# Fitting a minibinder to a DUF7426 domain-containing protein

A protein surface that mixes oily and charged side chains poses a chemical problem. Covering hydrocarbon is usually favorable, but covering a polar group strips away its water, and the binder has to offer something in exchange. Our target, a DUF7426 domain-containing protein, presents such a surface, built mostly from helices.

The target sequence: MATRYDDLDEHYDPDLYLPIDGVVYQIPAPPIAEVDRIRPFLWGDKSEEFDPQLEQAEVEKILGPAYMEMTTNSVPAPYVNHAGRTALIHFCSGPQGPELGRAHWAFAHLSERIDAPKLLAFMRAERDKKRNADAAREAVKADV

The starting binder, a 64-residue minibinder with three helices: EDLLDIDFESIKTEKDIFKYVLPFAKYAKKNGLNKVVISFMYEDLSDFSGISEKDLEEIVEEVL

A model of the two together, with the target as the first chain:
Amino acid sequence: MATRYDDLDEHYDPDLYLPIDGVVYQIPAPPIAEVDRIRPFLWGDKSEEFDPQLEQAEVEKILGPAYMEMTTNSVPAPYVNHAGRTALIHFCSGPQGPELGRAHWAFAHLSERIDAPKLLAFMRAERDKKRNADAAREAVKADV
Amino acid sequence: EDLLDIDFESIKTEKDIFKYVLPFAKYAKKNGLNKVVISFMYEDLSDFSGISEKDLEEIVEEVL
Repeated sequence: MATRYDDLDEHYDPDLYLPIDGVVYQIPAPPIAEVDRIRPFLWGDKSEEFDPQLEQAEVEKILGPAYMEMTTNSVPAPYVNHAGRTALIHFCSGPQGPELGRAHWAFAHLSERIDAPKLLAFMRAERDKKRNADAAREAVKADV
Repeated sequence: EDLLDIDFESIKTEKDIFKYVLPFAKYAKKNGLNKVVISFMYEDLSDFSGISEKDLEEIVEEVL
């Protein structure tokens, strides 16, 4: 007795939808062969080969037709790159990919510019706290 | 400090941003994430803030 199931397209949409400035861009899910090709660059032993030129090419490729749509709409380069990096994580990072991609996209909640001096000052203060804690720890170890 | 438990909608200030950068970096290091995936976070932060990726990475790595 043969068993036949419904077409998955009737019940499931594998694509990623990324809203930028009120336009929702549809990022087609890549075929498994493409995921398998990319995964070693992100999560495997080919990471040292993933230079800025290759990243740009993979961003353009994973976005597919959405890349041209973003270009036509004059989407700023940082937002295009953010979308592409999100898509690479989402599709090519295994079972946690969708959740990691969602986390990566969440920086869009920072739509206002980050106050770079305040962020850098806070980061330097945390580094100073770490250095002071390490110095205190070393002083204790030196005392017998 | 599971990355999946982070409430990204609660991020309001520069202090909040840094508080989530550290857990993300720790999660990536603990789970064997390669430099490429970690670098995506620094690239986005650099793009949004204007702070160089090098400065961001150096400070985070020292605090870890």

Every structure here is a computer model, and every gain, loss or tie is an estimate, not a measurement. Each trial alters the best design so far, called the parent. Changes come in pairs, so an outcome belongs to the pair, and the reasons offered are inferences.

## p.Glu9Gln + p.Leu56Lys

Would this variant be a stronger or a weaker candidate for binding the target? Weaker, the prediction says, so the parent stays.

Binder Glu9 lies in a loop with no lasting hold on the target, while Leu56, in the third helix, rests against target Met123. The variant cannot be placed reliably. Putting a charged lysine against that oily methionine is the likelier cause.

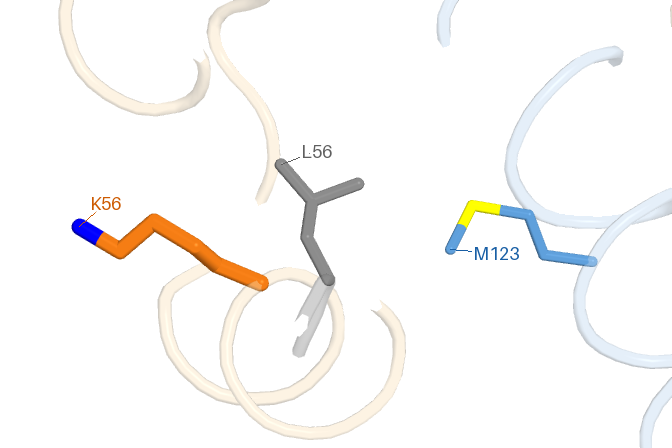
The p.Leu56Lys change beside target Met123, with the variant overlaid on the parent's pose, the old side chain gray, the new one orange and the target blue. The close-ups each come from a single predicted structure, whose polar contacts are dashed; only those that persist from model to model count as bonds in the text.

## p.Glu14Trp + p.Glu43Trp

After these changes, does the binder hold the target more or less avidly? Less avidly, by the computed estimate.

Binder Glu14, in the first helix, hydrogen-bonds to the backbone of target Asp115 and touches Lys118 and Leu119. Binder Glu43, in the second, forms a salt bridge with target Arg85. Each also sits near a target acid, but tryptophans leave the variant without a dependable pose. Their bulk or the lost polar bonds may be responsible.

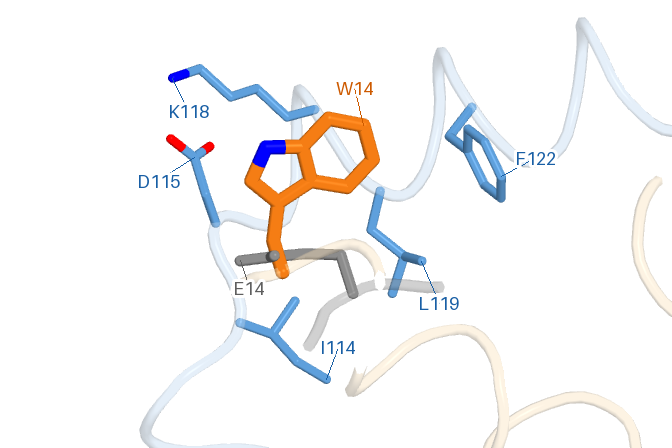
The p.Glu14Trp change among target Ile114, Asp115, Lys118, Leu119 and Phe122.

## p.Leu3Tyr + p.Tyr27Ser

Which bin fits this pair: stronger binder, weaker binder or no change? No change is predicted, and the parent is kept.

Near the binder's N-terminus, Leu3 has no steady partner, whereas Tyr3 lies against target Leu100, Ala103 and His104. In the first helix, Ser27 gives up the old tyrosine's faint touch on target Leu100. The new ring's contacts bring no net benefit, perhaps because anchoring a loose tail has its own cost.

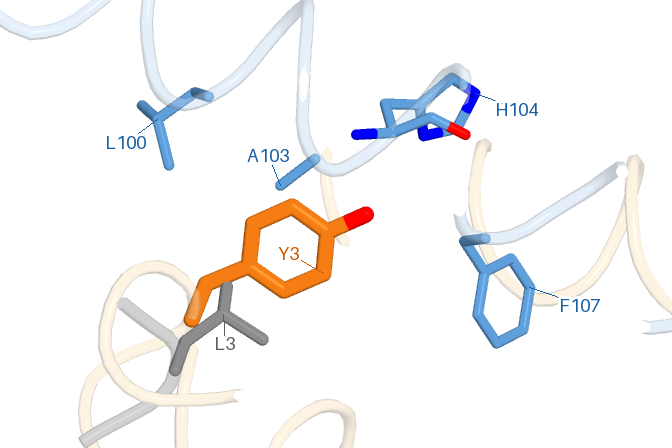
The p.Leu3Tyr change with target Leu100, Ala103, His104 and Phe107.

## p.Glu14Asn + p.Ile17Val

Is this variant worse at binding than the parent? No, they are predicted to be comparable, and neither change is retained.

Binder Asn14 keeps the hydrogen bond to the backbone of target Asp115 while shedding the charge that opposed it. A turn along the helix, Val17 touches target Leu110 where isoleucine touched Ile114. Binder Asp47 also slips off target Pro78. Small gains and losses may cancel.

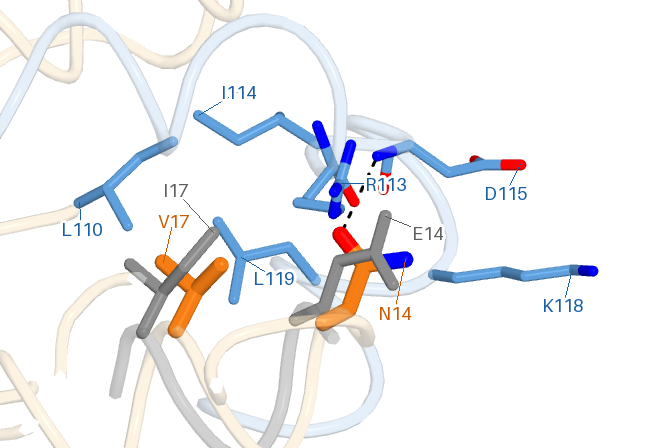
The p.Glu14Asn + p.Ile17Val changes near target Leu110, Ile114, Asp115 and Leu119.

## p.Ile11Val + p.Phe24Tyr

Would this pair make binding worse or better? Better, in the model, and the variant becomes the parent.

In the binder's opening loop, Val11 keeps isoleucine's contact with target Leu110 and adds a backbone hydrogen bond to Arg113. In the first helix, Tyr24 reaches target Ala103, where phenylalanine had no consistent contact. A smaller side chain may let the loop settle closer, and a hydroxyl extends the ring's reach. Either could outweigh the contact lost between binder Asp47 and target Pro78.

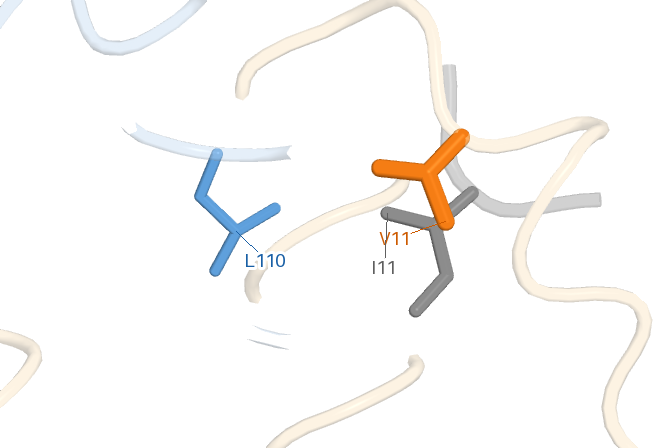
The p.Ile11Val change beside target Leu110.

## p.Val37Ser + p.Val60Asn

Is this a stronger or a weaker candidate? Much weaker, according to the prediction.

Binder Val37, in the second helix, nestles against target Leu42 and Ile89, while Val60, in the third, only grazes target Met123. With both made polar, no convincing complex emerges. Serine is a poor substitute against leucine and isoleucine, though Asn60 could also upset the binder's own packing.

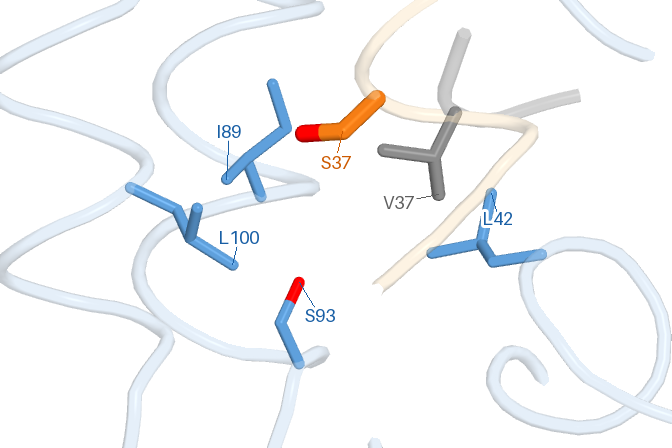
The p.Val37Ser change with target Leu42, Ile89, Ser93 and Leu100.

## p.Val36Thr + p.Glu43Arg

Does the binder now attach more or less avidly? Less avidly, the modelling suggests.

Both positions are in the binder's second helix. Val36 touches target Leu42, Ser47 and Phe50; threonine lets go of Ser47 but hydrogen-bonds to the backbone of Phe41. Binder Arg43 trades glutamate's salt bridge with target Arg85 for one with Glu55. The new bonds look attractive, but they may not repay placing a hydroxyl in an oily spot and a positive charge beside target Arg85.

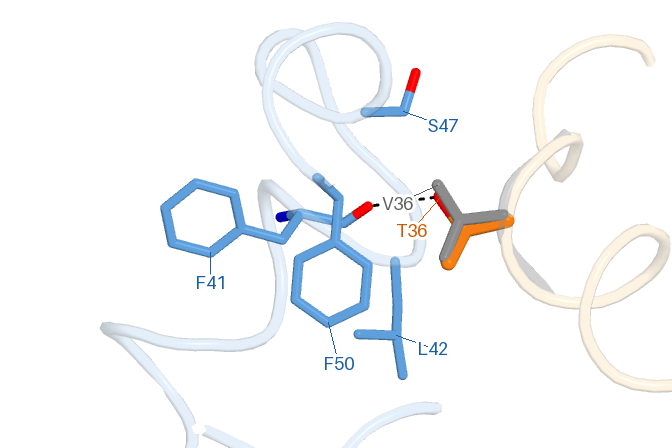
The p.Val36Thr change among target Phe41, Leu42, Ser47 and Phe50.

## p.Asn34Ser + p.Val63Phe

Does this pair belong under stronger, weaker or unchanged? Stronger by a wide predicted margin, and both changes are carried forward.

In the loop before the binder's second helix, Ser34 preserves asparagine's hydrogen bonds to the backbone of target Phe41 and Leu42, and adds a backbone-to-backbone bond with Leu42. Its small size plausibly lets the chains draw together. In the third helix, Phe63 covers target Glu126 and Arg127 as valine did, and extends to Lys130. These charged residues have hydrocarbon stems on which a ring can rest.

Elsewhere, binder Tyr24 gains contact with target Leu100 and a hydrogen bond to His104, so the benefit may be spread across the interface.

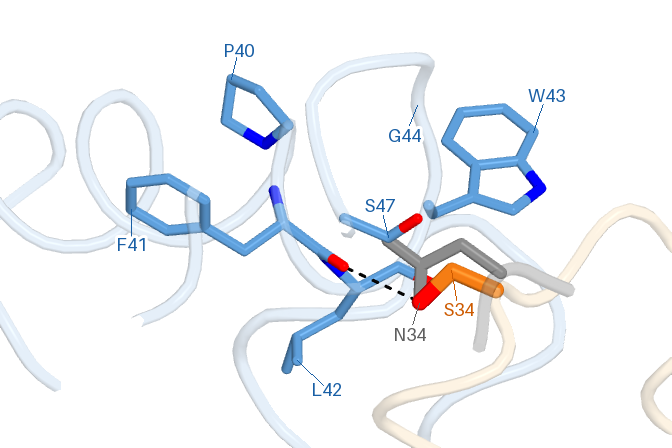
The p.Asn34Ser change beside target Phe41, Leu42, Trp43 and Gly44.

## p.Glu14Pro + p.Ile17Phe

Does this variant bind worse than the parent? No, it is predicted to bind better, and it takes over as parent.

Binder Glu14 touches target Lys118 and Leu119 in the parent; proline keeps both and adds Ile114 and Phe122. Its compact ring suits this oily patch, and proline is often comfortable at the start of a helix. Binder Phe17 stays on target Leu110 and exchanges Ile114 for Leu119. Farther away, binder Lys35 gains contact with target Ser47 and Glu48, while binder Val11 loses its backbone bond to target Arg113.

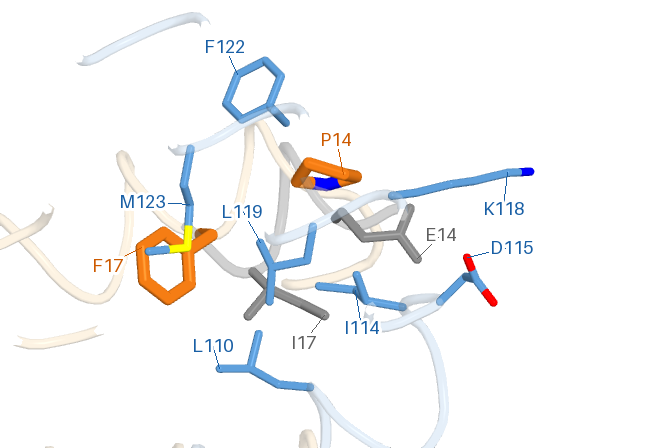
The p.Glu14Pro + p.Ile17Phe changes against target Leu110, Ile114, Lys118, Leu119 and Phe122.

## p.Phe17His + p.Ala28Leu

Would these changes help or hurt binding? They are predicted to hurt it badly.

Binder His17 retains target Leu110 and Leu119 and also touches Ser111 and Ile114, but burying its polar ring among hydrocarbons is probably costly. Later in the same helix, Leu28 merely brushes target Leu100, as alanine did. Its bulk might disturb its neighbors: binder Tyr24 leaves target Leu100, and binder Tyr27 loses a hydrogen bond to target Gln96.

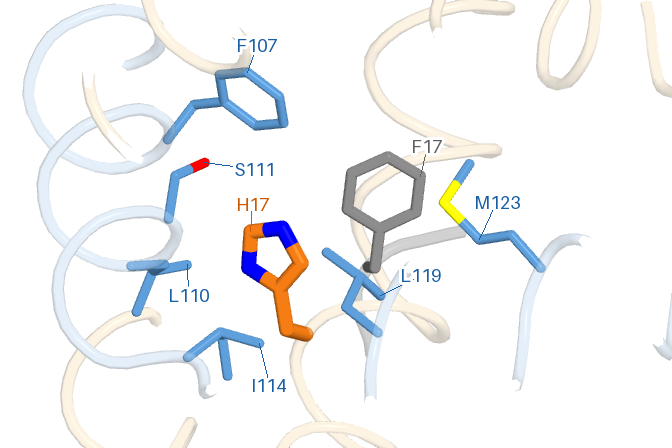
The p.Phe17His change with target Leu110, Ser111, Ile114 and Leu119.

## p.Lys12Arg + p.Ser49Thr

Would this make a stronger or a weaker candidate? Neither; it is computed to be about equivalent, so the parent stands.

Arginine at binder loop position 12 leaves a positive charge near target Arg113, just as lysine did. At the end of the binder's second helix, Thr49 skims target Ser111 and Ala116 as serine did. Both swaps preserve the local chemistry.

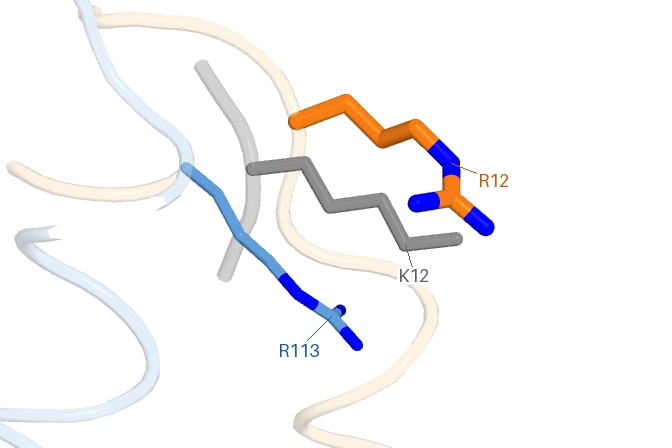
The p.Lys12Arg change near target Arg113.

## p.Lys12Arg + p.Leu33Ala

With this pair, is binding more or less avid? Far less avid, the calculation indicates.

Binder Leu33, in the loop between the first two helices, fits against target Trp43, Ser93 and Leu100. The variant has no trustworthy pose. Since Arg12, near target Arg113, was tolerated in the previous trial, suspicion falls on alanine, which is probably too short to fill leucine's place.

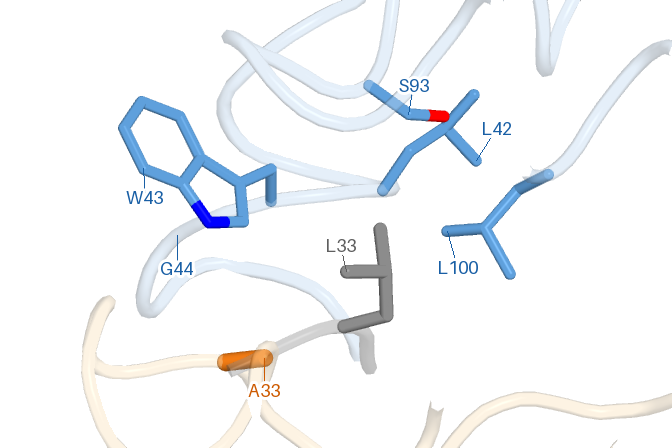
The p.Leu33Ala change near target Trp43, Ser93 and Leu100, with the variant overlaid on the parent's pose.

## p.Lys35Ile + p.Asp44Lys

Stronger, weaker or no change: where does this variant fall? Its predicted binding is far weaker.

Both changes remove salt-bridge partners from the binder's second helix. Lys35 pairs with target Glu48, while Asp44 pairs with target Arg85 and hydrogen-bonds to His82 and His104. The model finds no secure placement for the variant. Isoleucine cannot answer a charge, and lysine would bring a positive one to a site suited to an acid.

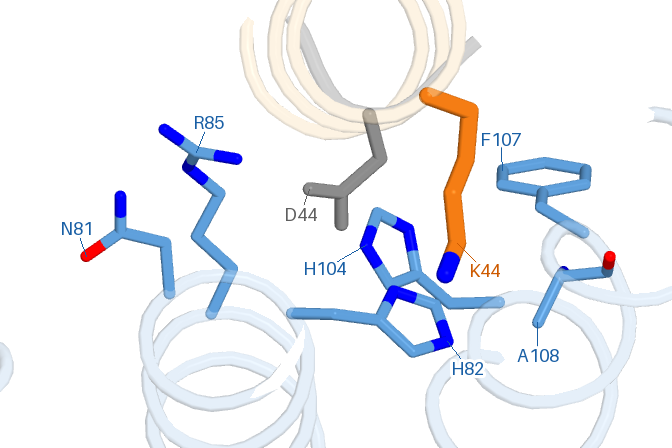
The p.Asp44Lys change near target His82, Arg85 and His104, with the variant overlaid on the parent's pose.

## p.Lys12Glu + p.Val36Met

Is this one a worse binder than the parent? Yes, it is predicted to be much worse.

Binder Glu12 removes the like-charge pairing with target Arg113, but only grazes that residue and Ile114. Binder Met36 keeps target Leu42 and Phe50 and swaps Ser47 for Phe41, while its neighbor Val37 loses target Ile89. The longer side chain may nudge the helix out of place, though the contacts do not fully explain so large a drop.

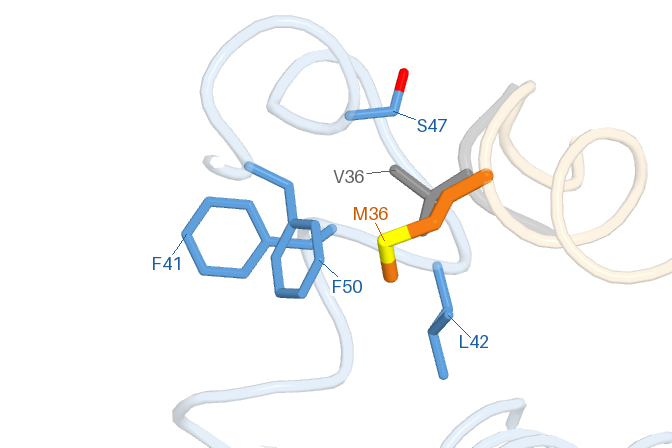
The p.Val36Met change among target Phe41, Leu42, Ser47 and Phe50.

## p.Pro14Leu + p.Tyr24Glu

Would binding get worse or better with this pair? Far worse, by the model's estimate.

Binder Pro14 sits against target Ile114, Lys118, Leu119 and Phe122. Binder Tyr24 covers target Leu100, Ala103, His104 and Phe107, and hydrogen-bonds to the histidine. No reliable pose survives their replacement. Glutamate would put a charge on a largely oily surface, and leucine lacks proline's compact rigidity; either could contribute.

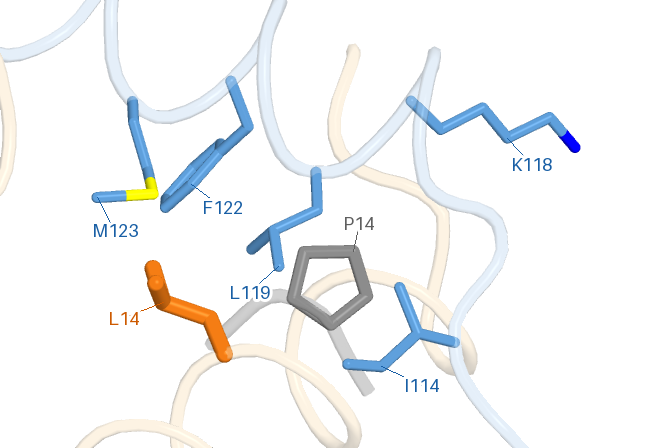
The p.Pro14Leu change with target Ile114, Lys118, Leu119 and Phe122.

## p.Phe8Tyr + p.Asp44Val

Is this variant a stronger or a weaker prospect? Weaker, as modelled.

The binder shifts on the target. In its opening loop, Phe8 rests on target Ala103 and Ala106; Tyr8 instead touches His109, Leu110 and Arg113, and hydrogen-bonds to the backbone of Ala106. Binder Val44 touches target Ser111, abandoning aspartate's bonds to His82, Arg85 and His104. Binder Tyr24 also loses target His104. Together with the Lys44 result, this suggests that the aspartate helps hold the binder in register.

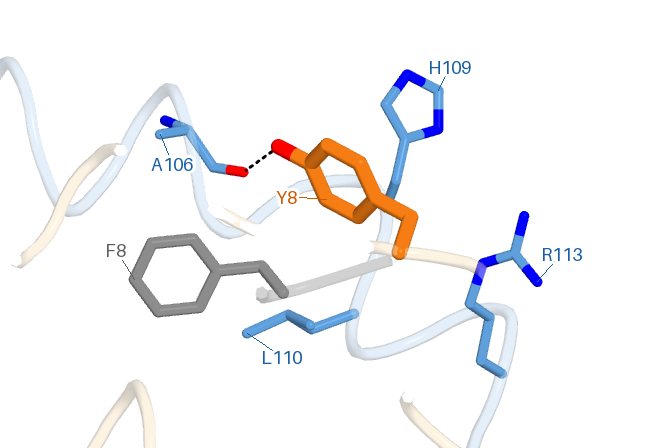
The p.Phe8Tyr change near target Ala106, His109, Leu110 and Arg113, with the parent overlaid on the new pose.

## p.Phe8Ser + p.Asp55Glu

After this pair, does the binder grip more or less avidly? Apparently neither; predicted binding is about the same, and the parent remains.

Binder Ser8 gives up the ring's packing on target Ala103 and Ala106, keeping only glancing contacts. In the binder's third helix, Glu55 preserves aspartate's salt bridge with target Arg124 and also reaches Leu120. Either the ring contributes little, or the longer acid makes up for it.

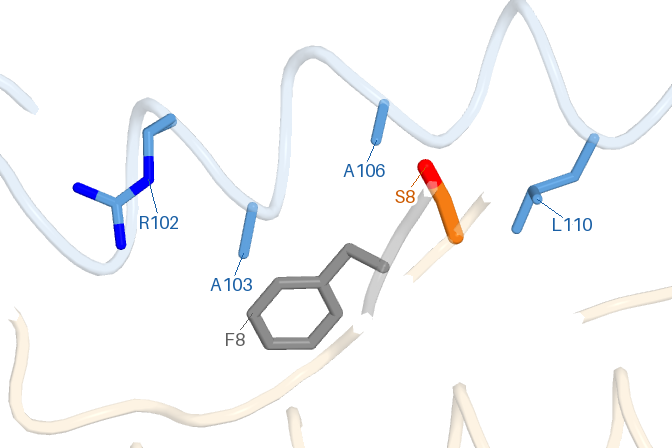
The p.Phe8Ser change near target Arg102, Ala103, Ala106 and Leu110.

## What this target wants

The best design carries p.Ile11Val + p.Glu14Pro + p.Ile17Phe + p.Phe24Tyr + p.Asn34Ser + p.Val63Phe. It is predicted to bind far better than the starting design, with a confidently modelled interface.

Its sequence: EDLLDIDFESVKTPKDFFKYVLPYAKYAKKNGLSKVVISFMYEDLSDFSGISEKDLEEIVEEFL

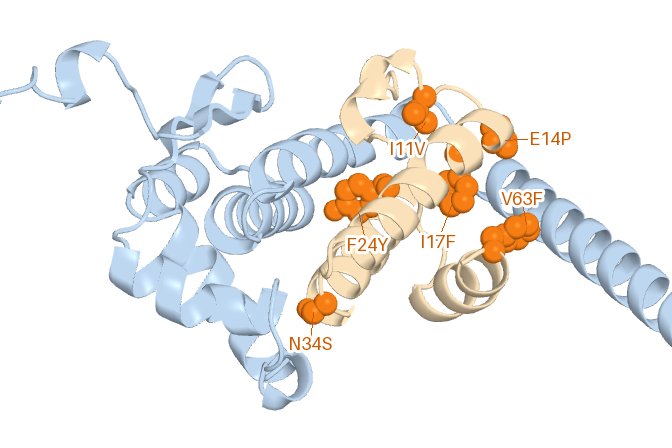
The final complex, with the target pale blue, the binder pale orange and the side chains that differ from the start as orange spheres.

The predictions favor well-fitted nonpolar side chains over the target's oily patches. On the binder's first helix, that means compact Pro14 and aromatic Phe17 around target Leu110, Ile114, Leu119 and Phe122, with Val11 alongside. Binder Tyr24 supplies both a ring for target Leu100 and Phe107 and a hydroxyl for His104. In the third helix, binder Leu56 covers target Met123, and Phe63 lies across the stems of target Glu126, Arg127 and Lys130.

Around target Leu42 and Trp43, the models favor binder Leu33, valines at 36 and 37, and a small Ser34 that bonds to the target's backbone. Binder Phe40, never varied, also packs here. The target's His82, Arg85 and His104 cluster appears to want acids, with binder Asp44 at its center and Glu43 and Asp47 also pairing with the arginine.

The predictions argue against removing or reversing the acids at binder positions 43 and 44, making positions 17, 36, 37 or 56 polar, shortening Leu33 or lengthening Val36. Most of these warnings rest on paired changes, so they are tentative for any single residue. Extra contacts alone are a poor guide: several variants gain them and still fare no better.